The surface this nanobody covers is a pair of short helical stretches and the loop between them on an ArsR family transcriptional regulator from the Erythrobacter/Porphyrobacter group. It mixes alanine, leucine and methionine with polar and acidic side chains.

Target sequence: MSLAAAAAAQLLTIQRLEVLQLLADQPSGSANDAALCEALNAMSHVVSRDRMRELLFWLQAQGALHVLDLRMSSGMIVATLTERGHDIARGRSRIAGVAAIDGREA

Starting nanobody: QVQLVESGGGLVQVGGSLRLSCVVSGSIFDDSDIGWYRQAPGKRREMVADILQGDLLLYAGSVKGRFTISRDNAKKTSYLQMNNVKPEDTGVYYCRLRGGDEYWGQGTQVTVSS

This is the structural model for those sequences.
């Protein structure tokens, strides 16, 4: 495995955590893919719309969020956190492929 | 012409609460990002909270769980509710409106005292 491939894999795990945390910060626990892209870009993590959709579908497969797929009607995907997604975003549980919350102390 | 007027700043005790308001005039408010930034003495202006298009909320890590940003489109007003304030929250708080162009208010001073 190249150093570049290892760095890309680690970045992906960080991006997944950031999406869960952004959703957890929303009163509804929901956001659409375009809004999530804008938020990550504002945090200096440039993410394409296609990449965001991949992140969201992957997180749905893990049970961390639910995707309402409106691509055929409104051109967007809406993600909503599950209870498991909230727990991961707050550091109360872990899932392989999502970065750990660093710097937490008791 | 676009004007942003912040209010609600002042002295607040550590652990206390304060609510800031930003009233926007002369602009298309509903389609713009609206947010709050702060500048402590000798430091760069930093994002505190922002409302992006789609009503997505973004917070600085240092204020998560303590501050809440909101907006009222009918009143063209954004609010920043500051709870459990800390000494490091001291600074001048600026409202920012960003659509095609970017606009700033003149700021309101928040001072956290023990």

All structures and binding changes here come from computation, not from observation. Numbering runs sequentially along each chain, without an antibody scheme. Every substitution is in the binder, and each variant is compared with the parent sequence, meaning the best design so far.

The first variant makes L56S and L58V in CDR2, where Leu56 rests on target Ala35 and Leu36, and Leu58 on target Met43. Should these be adopted, the target is predicted to be held far more weakly. No reliable bound structure emerges, plausibly because smaller side chains leave this hydrophobic patch poorly covered.

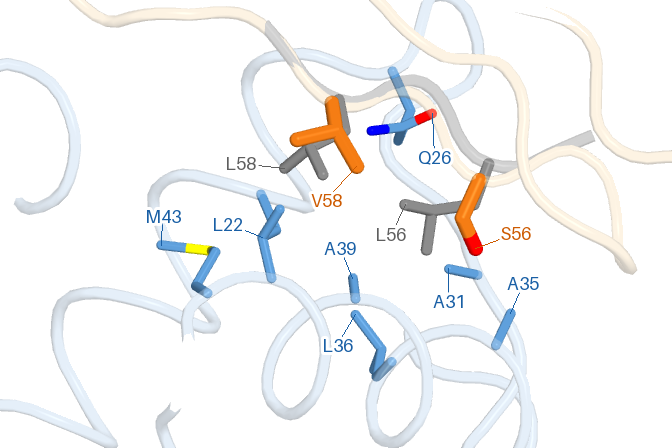
L56S and L58V laid onto the parent's pose near target Ala35, Leu36 and Met43, with old side chains gray, new ones orange and target residues blue. Each close-up shows one of several predicted models, with close polar atoms joined by dashes; the text goes by what most predictions agree on, which may be fewer bonds.

L52K and L57Q alter two other CDR2 leucines. Leu52 lies against target Glu38 and Ala39, while Leu57 covers target Gln26 and Pro27 and makes a backbone hydrogen bond to Gln26. Here, predicted binding suffers. The placement becomes uncertain, suggesting that a possible lysine-glutamate pairing cannot make up for lost nonpolar contact.

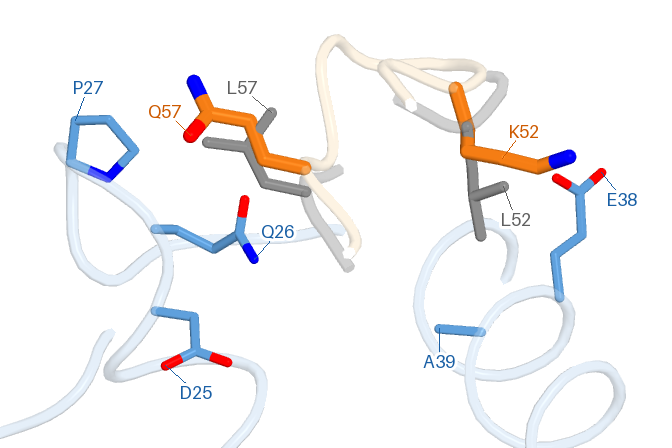
L52K and L57Q with target Gln26, Pro27, Glu38 and Ala39.

G54S adds a side chain to a CDR2 glycine with no consistent target contact. This is predicted to be far tighter than the parent sequence. Ser54 hydrogen bonds to target Glu38, and binder Leu56 gains contact with target Leu22 and Gln26. A hydroxyl suits a carboxylate, and replacing glycine may also steady the loop. G54S is carried forward.

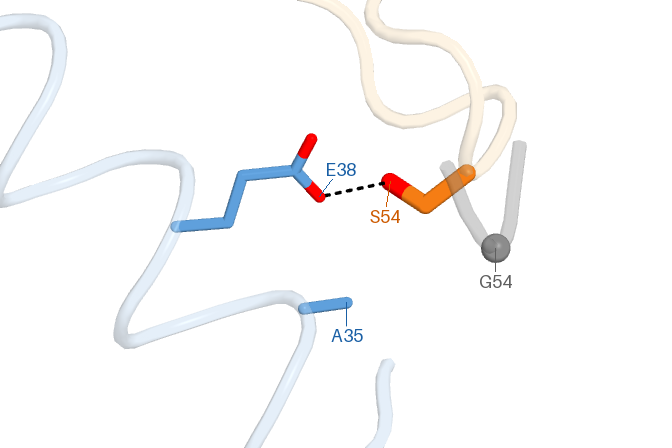
G54S with target Ala35 and Glu38.

S54G and D55G replace that serine, bonded to target Glu38, and its neighbor Asp55, which only grazes target Gln26. The modelled variant grips the target less tightly. Gly55 still skims Gln26, but the Glu38 bond is gone, which is the likelier cause.

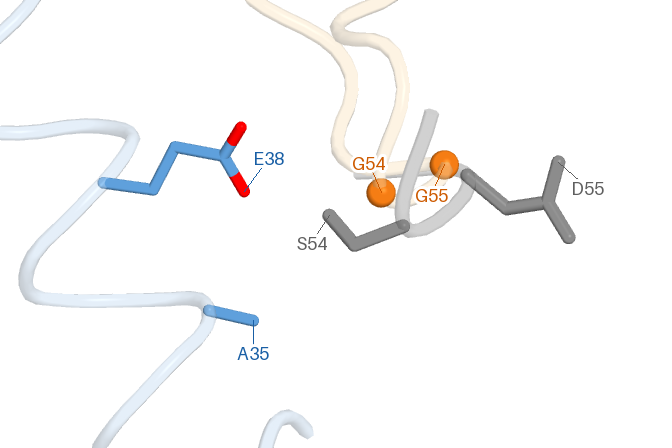
S54G and D55G with target Ala35 and Glu38.

L52F and Y59F change the CDR2 residues lying against target Glu38 and Ala39 (Leu52) and Asp25 (Tyr59). Computed binding deteriorates versus the parent sequence. Both phenylalanines keep those contacts, but Ser54 loses its bond to Glu38, and Leu56 leaves target Leu22 and Gln26. The larger ring at 52 may displace the loop, though the missing tyrosine hydroxyl could also matter.

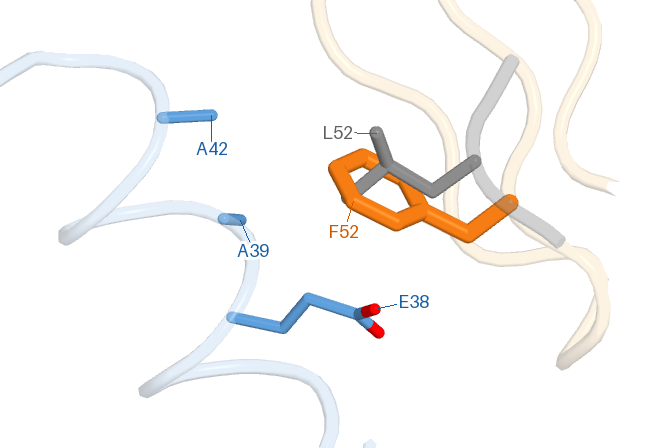
L52F with target Glu38, Ala39 and Ala42.

Q53R and S54G both face target Glu38, which Gln53 brushes and Ser54 hydrogen bonds. The variant is expected to associate far less readily. Arg53 forms a salt bridge with Glu38, but Gly54 makes no lasting contact, and Leu56 trades target Leu22 for Ala39. An exposed salt bridge seems a poor replacement for the serine's bond.

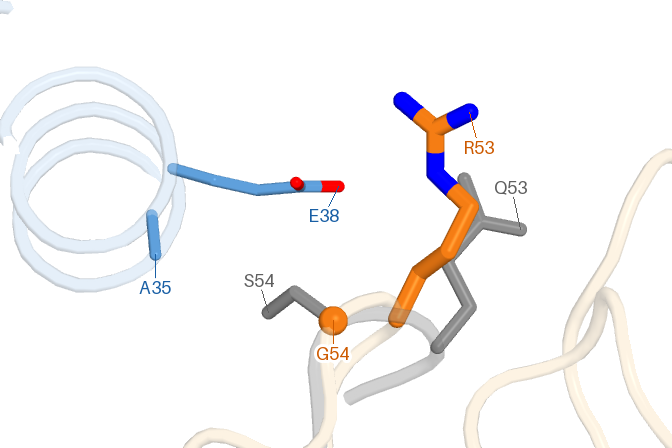
Q53R and S54G with target Ala35 and Glu38.

L56Y and L57I replace Leu56, now against target Leu22, Gln26 and Ala35, and Leu57, which meets Pro27 and the Gln26 hydrogen bond. With these, the predicted hold is far weaker. The complex has no dependable arrangement. Tyrosine may be too bulky, or isoleucine's branching near the backbone may disturb that bond.

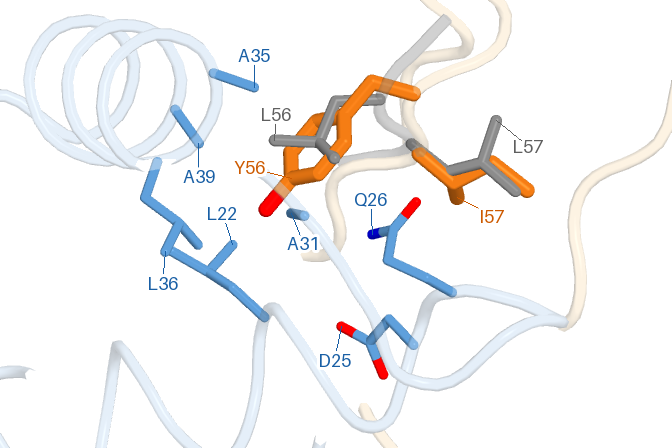
L56Y and L57I with target Leu22, Gln26 and Ala35.

D30E lengthens a CDR1 side chain that stays clear of the target. Predicted binding is essentially unaffected. Glu30 also stays clear and keeps the charge, so the parent sequence stands.

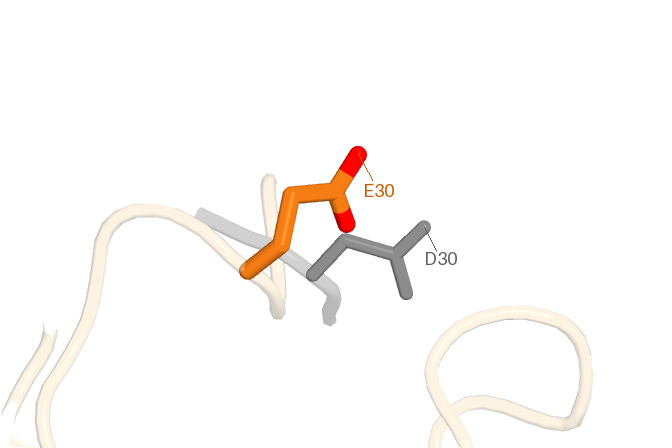
D30E, with no target residue close enough to draw.

L56F and L58A alter the leucines touching target Leu22, Gln26 and Ala35 (Leu56) and Ala39 (Leu58). The prediction is far looser than the parent sequence, with no trustworthy pose. A ring may crowd one site while alanine underfills the other, so hydrophobicity without the matching shape appears insufficient.

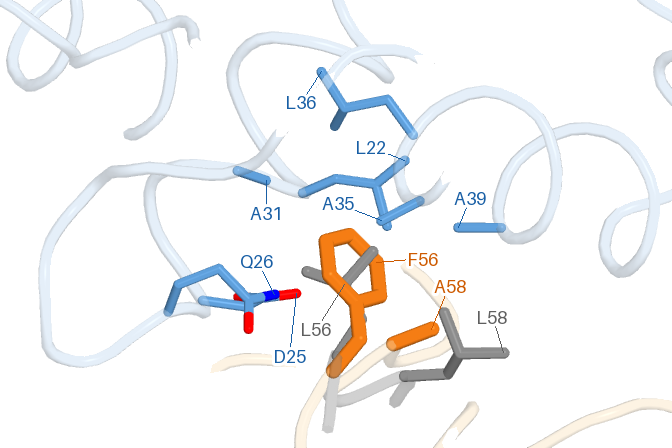
L56F and L58A with target Leu22, Gln26, Ala35 and Ala39.

S54M replaces only the serine bonded to target Glu38. This form is predicted to grip far less tightly, and its position on the target is unresolved. Methionine cannot supply the hydroxyl's bond and probably needs more room than is available.

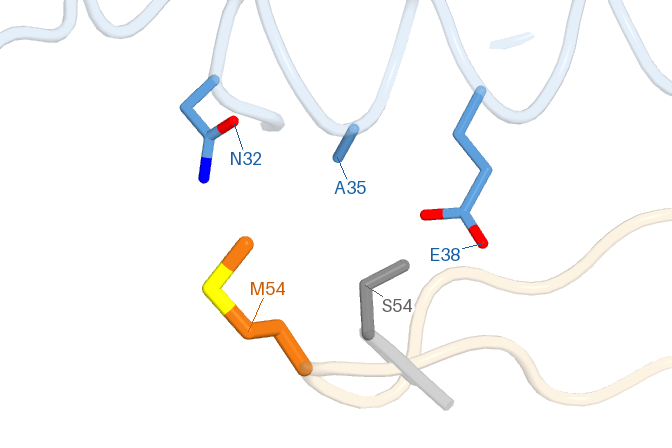
S54M with target Asn32, Ala35 and Glu38.

D55T and L58I change Asp55, at the fringe of target Gln26, and Leu58, against target Ala39. Modelled binding deteriorates sharply, and no convincing complex forms. Both new residues branch close to the backbone, which might distort the loop, but their effects cannot be separated.

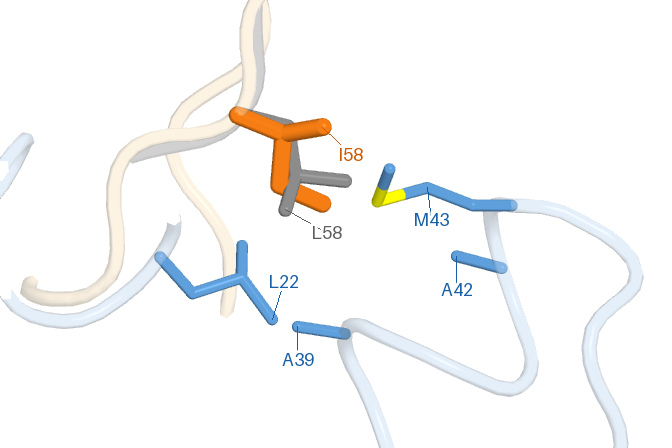
L58I with target Leu22, Ala39, Ala42 and Met43.

L52V and L57M replace the leucines over target Glu38 and Ala39 (Leu52) and beside Gln26 and Pro27 (Leu57). The variant is expected to associate far less readily, with no settled binding mode. Valine may fall short of the helix, or flexible methionine may fit the target's loop less well.

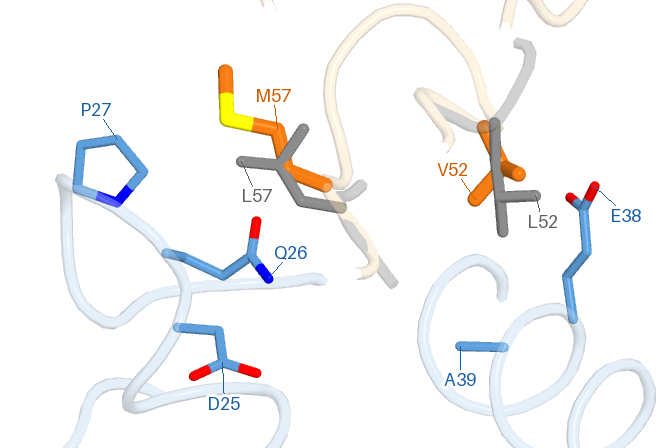
L52V and L57M with target Gln26, Pro27, Glu38 and Ala39.

R98K changes a CDR3 residue with no regular target contact. The target is predicted to be held about equally tightly. Lys98 makes no contact either. Binder Leu56 loses target Leu22, which suggests that contact is dispensable. The substitution is not kept.

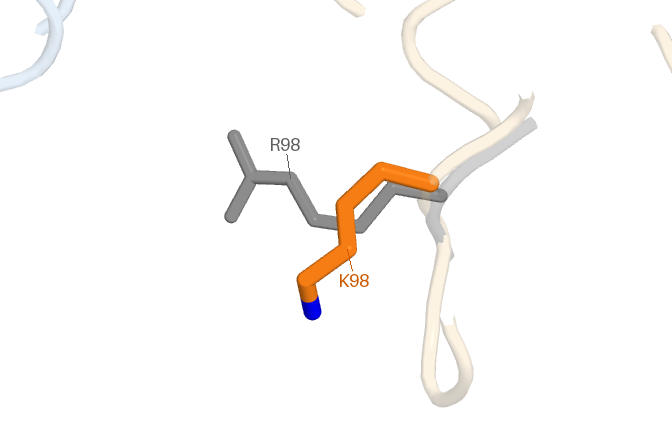
R98K, with no target residue close enough to draw.

D55G and L56I replace Asp55, just reaching target Gln26, and Leu56, against target Leu22, Gln26 and Ala35. Here, predicted binding improves. Gly55 remains marginal, while Ile56 gives up Leu22, keeps Gln26 and Ala35, and adds target Leu36 and Ala39. Isoleucine may fit the helix better, and glycine may ease the turn or help by removing charge near an acidic surface. Neither is tested alone, and both are carried forward.

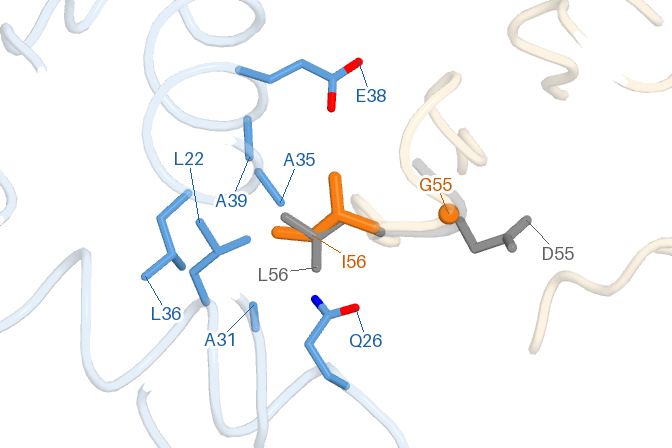
D55G and L56I with target Gln26, Ala35, Leu36 and Ala39.

D30E and D33E are in CDR1, where Asp30 is away from the target and Asp33 sits near the like charge of target Glu38. The prediction is tighter than the parent sequence. Neither glutamate makes a steady contact, and the close approach to Glu38 disappears. Since D30E alone was neutral earlier, D33E probably helps by moving its charge away. Both are kept.

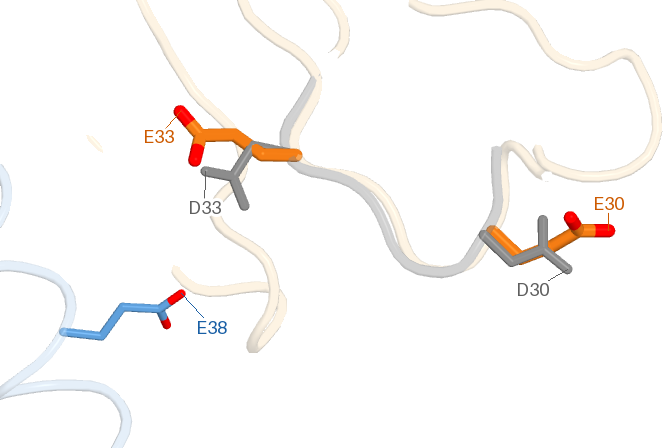
D30E and D33E with target Glu38.

I56T and L57F replace Ile56, against target Gln26, Ala35, Leu36 and Ala39, and Leu57, against Gln26 and Pro27. The modelled grip is far weaker, and the docking is unreliable. Threonine keeps the branching but brings a hydroxyl to a largely nonpolar site, and phenylalanine may be oversized.

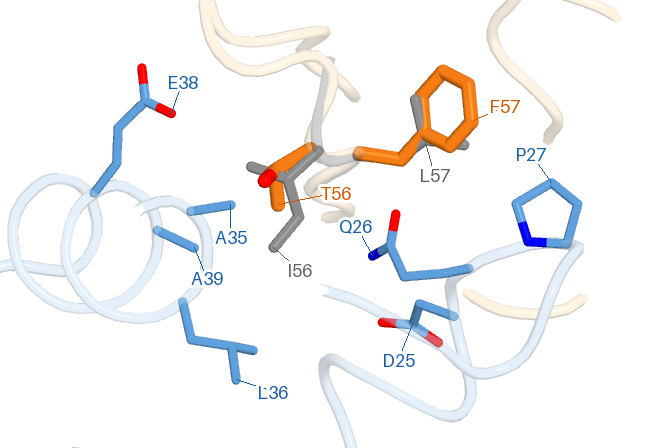
I56T and L57F laid onto the parent's pose near target Gln26, Pro27, Ala35 and Leu36.

I28T and Q53S change Ile28, a CDR1 residue off the interface, and Gln53, now making a backbone hydrogen bond to target Glu38. Computed binding holds about steady. Thr28 remains out of contact, while Ser53 keeps the backbone bond and adds another to Glu38. The contacts do not explain why this brings no gain, and neither substitution is kept.

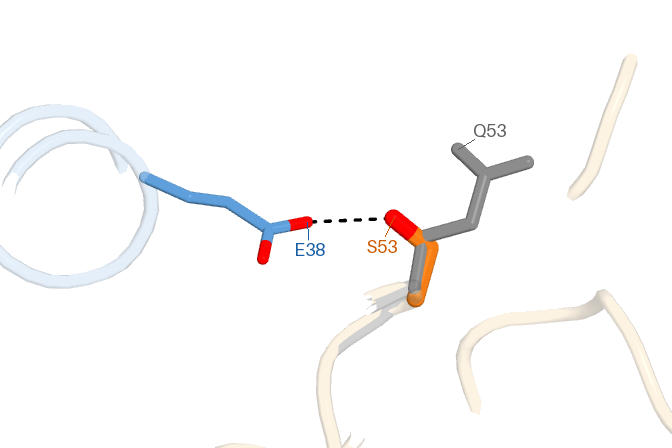
Q53S with target Glu38.

The best design overall carries D30E, D33E, G54S, D55G and L56I. It has a confidently modelled interface and is predicted to bind far better than the starting nanobody.

Final sequence: QVQLVESGGGLVQVGGSLRLSCVVSGSIFEDSEIGWYRQAPGKRREMVADILQSGILLYAGSVKGRFTISRDNAKKTSYLQMNNVKPEDTGVYYCRLRGGDEYWGQGTQVTVSS

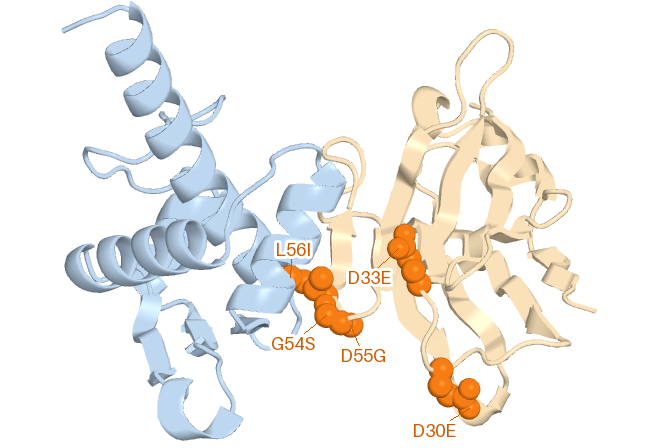
The final complex, with the target pale blue, the binder pale orange and side chains that differ from the start as orange spheres.

For this target, the predictions favor an interface carried by CDR2. The clearest preference is at binder position 54, where a small serine hydrogen bonds to target Glu38, supported by a backbone bond from position 53. Around it they favor medium-sized aliphatic side chains: Leu52 over target Glu38 and Ala39, Ile56 against Gln26, Ala35, Leu36 and Ala39, Leu57 along Gln26 and Pro27, and Leu58 on Ala39 and Met43. Glycine is accepted at 55. Binder Tyr59 and framework Lys64 attend to target Asp25, the lysine through a salt bridge that no variant tests.

The predictions disfavor losing the serine at 54, holding an acidic group close to target Glu38, and putting aromatic, polar or smaller residues at the aliphatic positions. That last advice rests on paired substitutions, so it is firmer for the patch as a whole than for any single position.